The starting design is a 92-residue minibinder that lays two helices against its target, a helix-turn-helix transcriptional regulator from Synechococcales, shown in what may be only one of its domains.

Target: MGETAKPELTAATCITPAEMRVLQELEQGHSNKAIAAALIVSPRTVESHMANLLAKTGCQSRTQLLLWAIGGRSAGDKVLWEGQV

Starting design: SAAIVADGKETGRILADRTIAALRRRRHSARLRRRTLRHFTYTATQLIKAVEGAINDSDASPGEKEALFRDFLATMRSLADEVLAVEDALNQ

Predicted starting complex, target first:
Amino acid sequence: MGETAKPELTAATCITPAEMRVLQELEQGHSNKAIAAALIVSPRTVESHMANLLAKTGCQSRTQLLLWAIGGRSAGDKVLWEGQV
Amino acid sequence: SAAIVADGKETGRILADRTIAALRRRRHSARLRRRTLRHFTYTATQLIKAVEGAINDSDASPGEKEALFRDFLATMRSLADEVLAVEDALNQ
Repeated sequence: MGETAKPELTAATCITPAEMRVLQELEQGHSNKAIAAALIVSPRTVESHMANLLAKTGCQSRTQLLLWAIGGRSAGDKVLWEGQV
Repeated sequence: SAAIVADGKETGRILADRTIAALRRRRHSARLRRRTLRHFTYTATQLIKAVEGAINDSDASPGEKEALFRDFLATMRSLADEVLAVEDALNQ
């Protein structure tokens, strides 16, 4: 019970390679259209990956997902990124 | 659209609050606070890019896109001022 309100760790470990590529583009501040162009997929495909990522991480928006990706991935766990300094 | 900007502003507030909390936890180390500020600057920059891109991808007119982004940036400037005011107070 020590990790109350934690993201679904199982969901985080279930992030697919395609979803990871979307996360990496999102960390760079790219729009969904720019992500689609960079990954050579349709914008609809990016939207689908984004929806799956929101569900898996518990983030409520793409900009909150951006914050999660930069902070959490840098710290190795999104709930600990502020504590890694 | 306005929903894009509202989302961006909410996320910016979260980032600022986390940064301020981190600065206060590190009140005894200017080195760690500088690292915290660099992280804030980088993350805010990426957020600004993402919001700008989302506005540009929307169906809004060019004039409305400019107004939306200007409004968002004004909020981000205000949030950065809050963060820097905390650092200035801690650095005395």

From the binder's first helix, Asp7 and Thr11 hydrogen-bond to target Thr63, while Ile14 and Leu15 rest on target Leu67. The second helix runs past target Trp81, Ile70 and Leu66 to the loop bearing Gly29 and Ser31. All structures here are modeled, so every effect on binding is a prediction rather than a measurement. Each trial mutates the parent, the best design up to that point.

Were the binder to take on D57Y, the predicted result would be a loss of binding. Asp57, on the second helix, hydrogen-bonds to target Ser31 and lies against Lys33. With tyrosine, the complex cannot be modeled reliably. A small, negative side chain plausibly suits this polar site better than an aromatic ring.

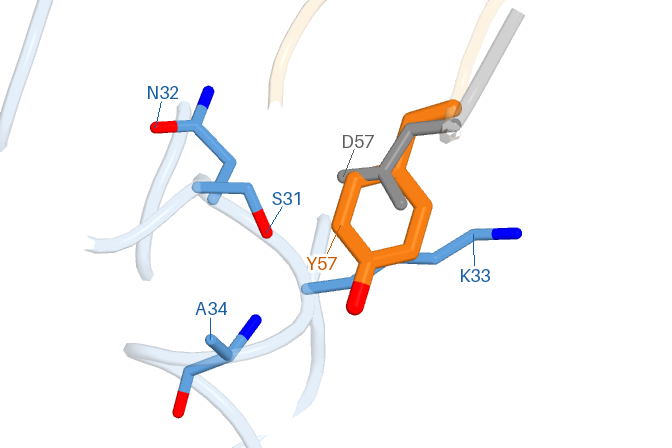
D57Y laid onto the parent's pose near target Ser31 and Lys33, with the old side chain gray, the new one orange and target residues blue. Throughout, dashed lines are the polar contacts of just the one model drawn; the text follows the consensus of the predictions, so the two can differ.

Q46S is expected to weaken binding. Gln46 extends from the second helix across target Gln28, Leu66 and Ile70. Serine is probably too short to cover that surface, though the variant's placement is too uncertain to confirm this.

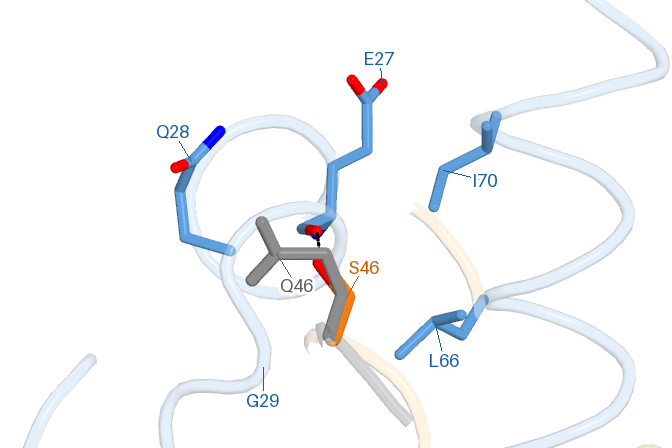
Q46S beside target Gln28, Leu66 and Ile70.

Following A50L, the target is predicted to be bound far better than by the parent. Binder Ala50 touches only target Gly29, with which it shares a backbone hydrogen bond. Leucine preserves this and also reaches Leu26, Arg62, Thr63 and Leu66. It appears to fill a largely nonpolar hollow that alanine leaves vacant, and this variant becomes the parent.

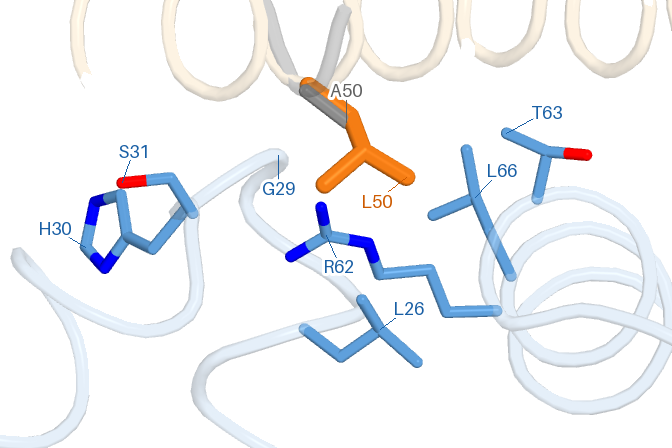
A50L among target Leu26, Gly29, Arg62, Thr63 and Leu66.

The computed binding call for I14V is a loss. Both isoleucine and valine pack from the first helix onto target Leu67. Valine is one carbon smaller and may bury less of that leucine, but the contacts show no clear cause.

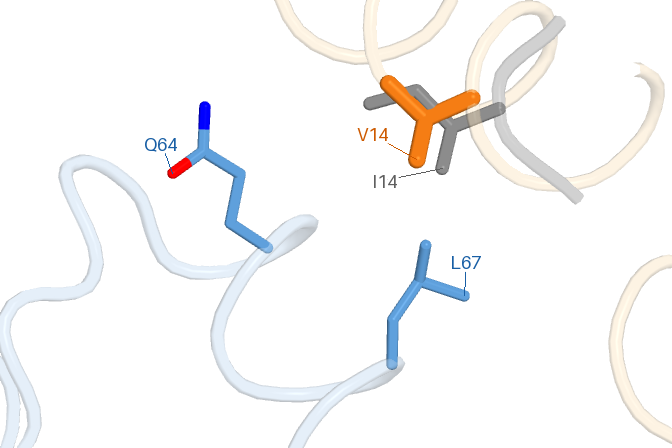
I14V next to target Gln64 and Leu67.

In the T11S variant, the modeled bond with the target is weaker than in the parent. Serine retains Thr11's hydrogen bond to target Thr63 and its packing on Thr63 and Leu67. It even adds a hydrogen bond to the Gln64 backbone, while binder Arg18 and Arg25 pick up contacts with target Trp81. These gains leave the decline unexplained, although threonine's methyl group may give a snugger fit.

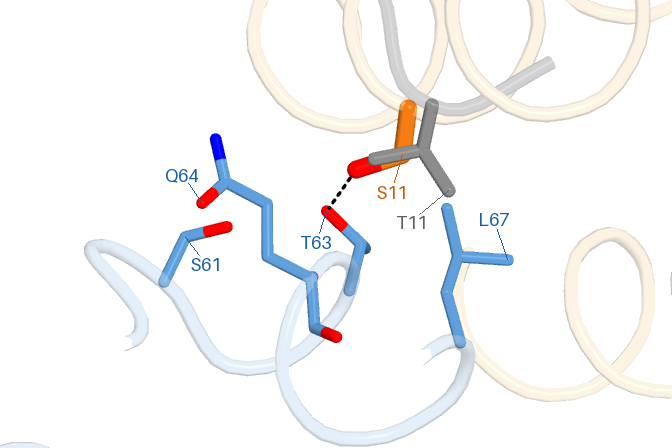
T11S with target Thr63, Gln64 and Leu67.

Were Y42Q introduced, the predicted result would be a large loss of binding. Tyr42, on the second helix, covers target Ile70, whereas glutamine finds no lasting partner. Binder Arg18 gains a contact with target Trp81, but this apparently cannot replace a broad ring lying on a hydrophobic side chain.

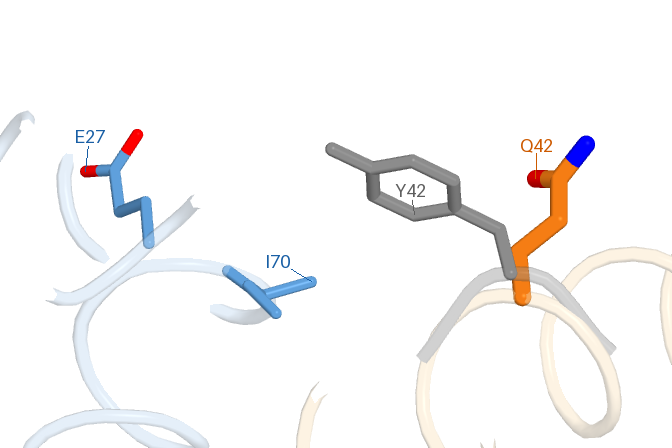
Y42Q near target Glu27 and Ile70.

D7H is expected to weaken binding sharply. Near the start of the first helix, Asp7 hydrogen-bonds to target Ser61 and Thr63, whose hydroxyls are natural partners for a carboxylate. Histidine is larger and lacks the negative charge, so it probably cannot reproduce this arrangement. No dependable model of the complex emerges.

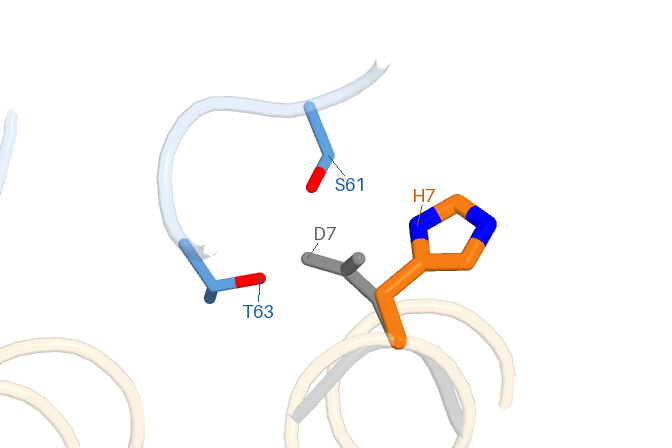
D7H superimposed on the parent's pose at target Ser61 and Thr63.

Following L47K, the target is predicted to be bound far worse than by the parent. Leu47 packs from the second helix against target Thr63 and Leu66, and with lysine the binder's position becomes uncertain. The likely cost is putting a charged group where nonpolar surfaces meet.

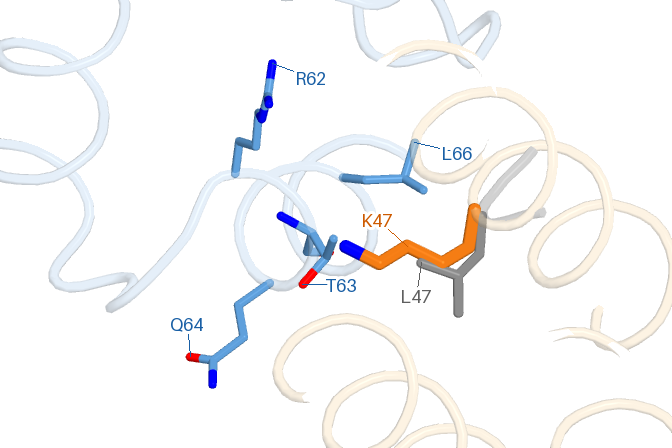
L47K laid onto the parent's pose among target Arg62, Thr63 and Leu66.

The computed call for D57G is a large loss of binding. Glycine has no side chain to offer target Ser31 or Lys33, and it tends to loosen helices. As with tyrosine, no convincing pose is found. That both a larger and a smaller residue fare worse suggests that aspartate's own chemistry matters here.

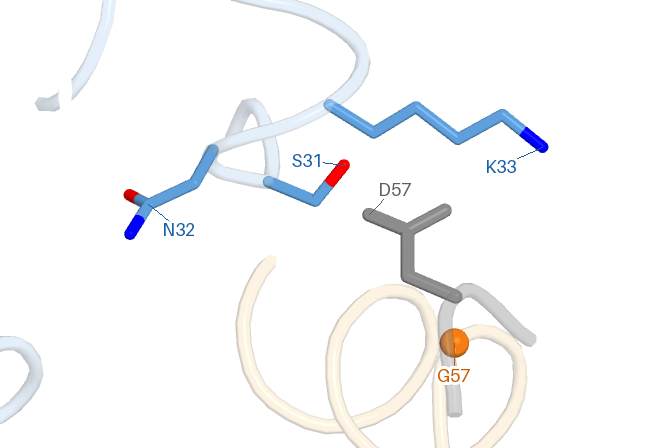
D57G beside target Ser31, Asn32 and Lys33.

In the D7L variant, the predicted bond with the target is much weaker than in the parent. Leucine resembles aspartate in shape, but its side chain cannot hydrogen-bond to target Ser61 or Thr63, and the docking is unresolved. Together with D7H, this points to a need for the carboxylate.

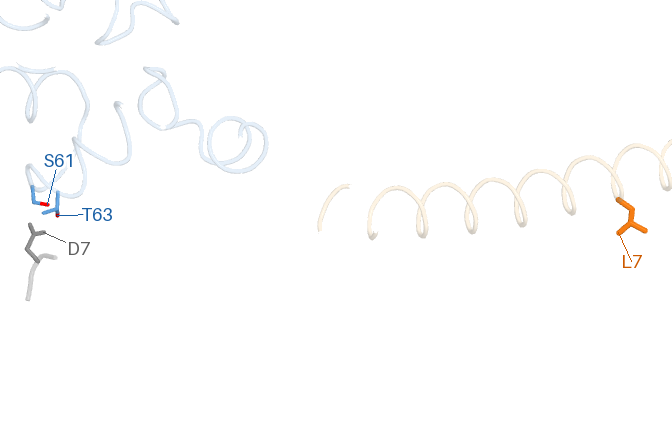
D7L overlaid on the parent's pose near target Ser61 and Thr63.

Were the binder to adopt Q46W, the modeled result would be a steep loss of binding. Tryptophan offers more surface than glutamine to target Gln28, Leu66 and Ile70, yet yields no trustworthy pose. Its rigid rings may be unable to follow the contour that a slender chain fits.

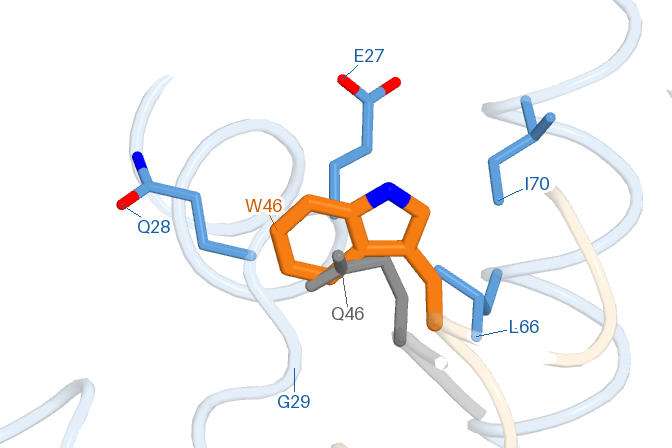
Q46W with target Gln28, Leu66 and Ile70.

L47S is expected to weaken binding greatly. Small, polar serine is unlikely to match leucine's packing on target Thr63 and Leu66, and the binder again has no well-defined placement. Read alongside L47K, this suggests that the position needs uncharged, hydrophobic bulk.

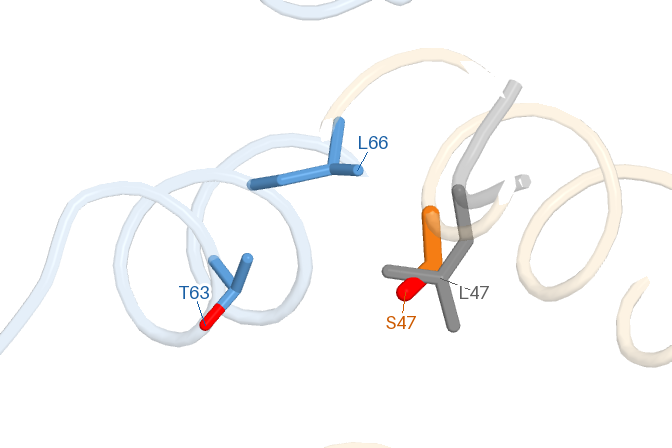
L47S facing target Thr63 and Leu66.

Following Q46R, the target is predicted to be bound better than by the parent. Arginine keeps glutamine's packing on target Gln28, Leu66 and Ile70 and also touches Gly29. No salt bridge appears, so the benefit probably comes from a long, flexible chain, which neither serine nor tryptophan supplies. Q46R joins A50L in the parent.

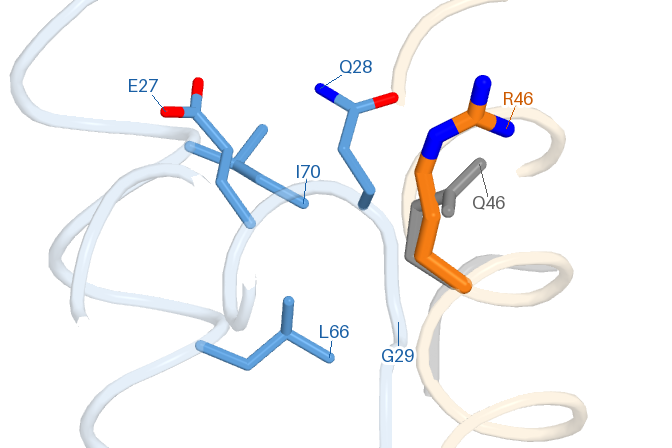
Q46R alongside target Gln28, Gly29, Leu66 and Ile70.

The modeled binding call for L15I is a loss. Like Leu15, isoleucine meets target Leu67 from the first helix, so the contacts do not account for the difference. Branching closer to the backbone may suit the helix or the packing less well.

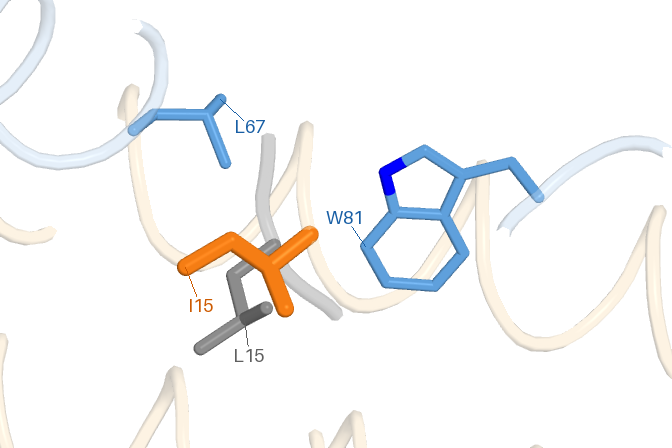
L15I near target Leu67 and Trp81.

In the A54D variant, the computed bond with the target is stronger than in the parent. Ala54, a helical turn beyond Leu50, only grazes target Ser31 and Arg62. Aspartate forms a salt bridge with Arg62, the likeliest source of the gain, and binder Arg18 also settles against target Trp81. The mutation is carried forward.

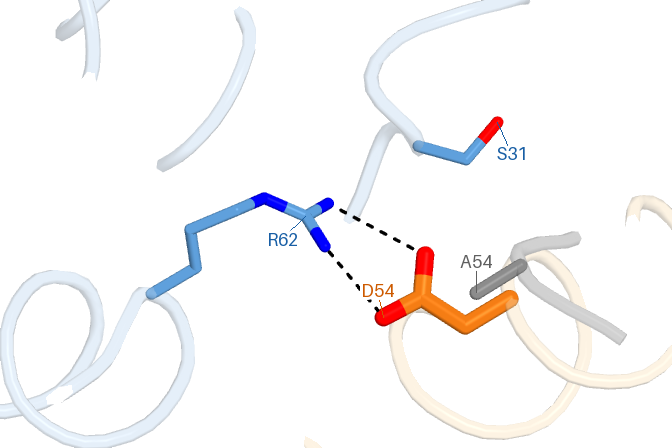
A54D beside target Ser31 and Arg62.

Were H39N added, the predicted result would be essentially no change in binding. His39 packs from the second helix on target Ile70 and Trp81. Asparagine holds neither contact, and binder Arg18 leaves Trp81 as well, which suggests that this packing contributes little. The parent keeps its histidine.

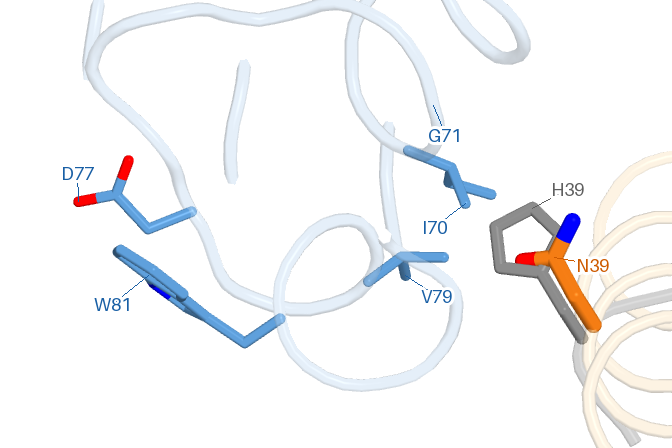
H39N near target Ile70 and Trp81.

R35W is expected to leave binding about as it is. In the parent, Arg35 on the second helix has no stable partner on the target. Tryptophan merely brushes target Gln84, while binder Arg18 loses touch with target Trp81. A large ring seems to find little to bury at this edge, and it is not kept.

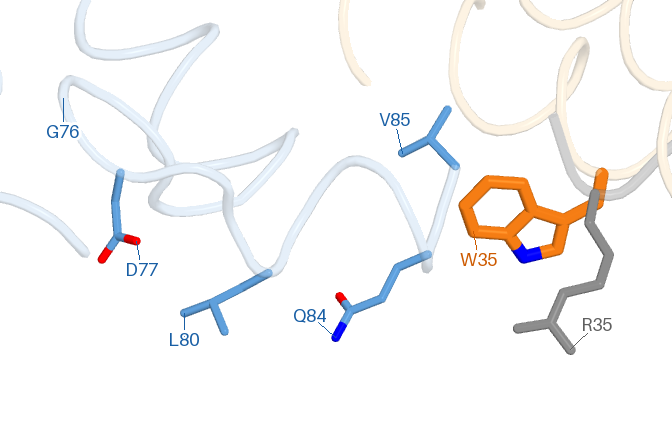
R35W near target Gln84 and Val85.

Following R25K, the target is predicted to be bound far worse than by the parent. Neither residue at this first-helix position holds on to the target, yet the binder shifts. Its Asp7 gives up target Ser61 and Thr63, its Asp71 hydrogen-bonds to them instead, and its Leu47 gains contact with target Leu67. The rearrangement may underlie the loss, but the contacts do not reveal why so mild a mutation causes it.

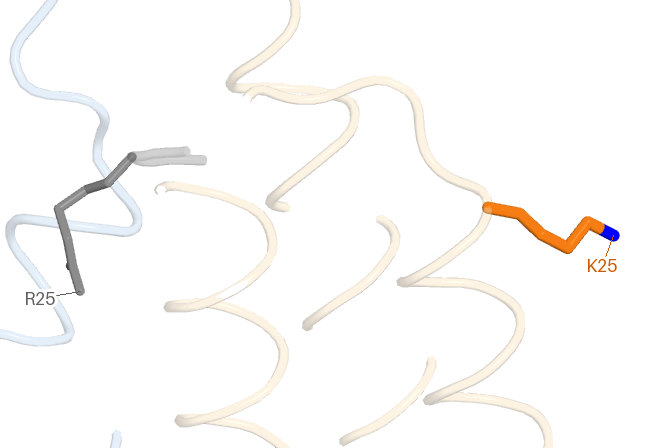
R25K with the parent laid onto the new pose and no target residue close enough to draw.

The best design overall is Q46R/A50L/A54D, which has a confidently modeled interface and is predicted to bind far better than the starting design.

Final design: SAAIVADGKETGRILADRTIAALRRRRHSARLRRRTLRHFTYTATRLIKLVEGDINDSDASPGEKEALFRDFLATMRSLADEVLAVEDALNQ

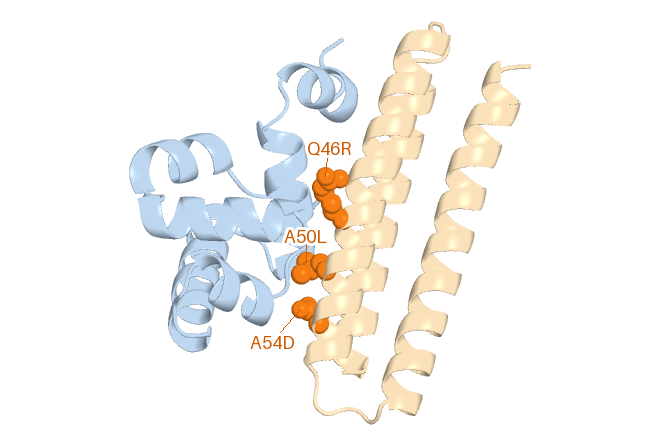
The final complex, with the target pale blue, the binder pale orange and the mutated side chains as orange spheres.

The predictions favor a hydrophobic center on the binder's second helix: leucine at 50 in the hollow by target Leu26 and Leu66, leucine at 47 on Thr63 and Leu66, and tyrosine at 42 over Ile70. Beside these, position 46 does best with long, flexible arginine. On the first helix, Thr11, Ile14 and Leu15 cover target Leu67, and each is preferred to the close relative tried.

Around that center, the models favor aspartates matched to polar partners: binder position 7 with target Ser61 and Thr63, position 54 with Arg62, and position 57 with Ser31 and Lys33. They disfavor replacing Asp7 or Asp57, putting polar residues at 47, losing the ring at 42, and using a very short or bulky, rigid side chain at 46. Positions 35 and 39 tolerate the mutations tried, whereas Arg25 is best retained despite having no steady contact of its own.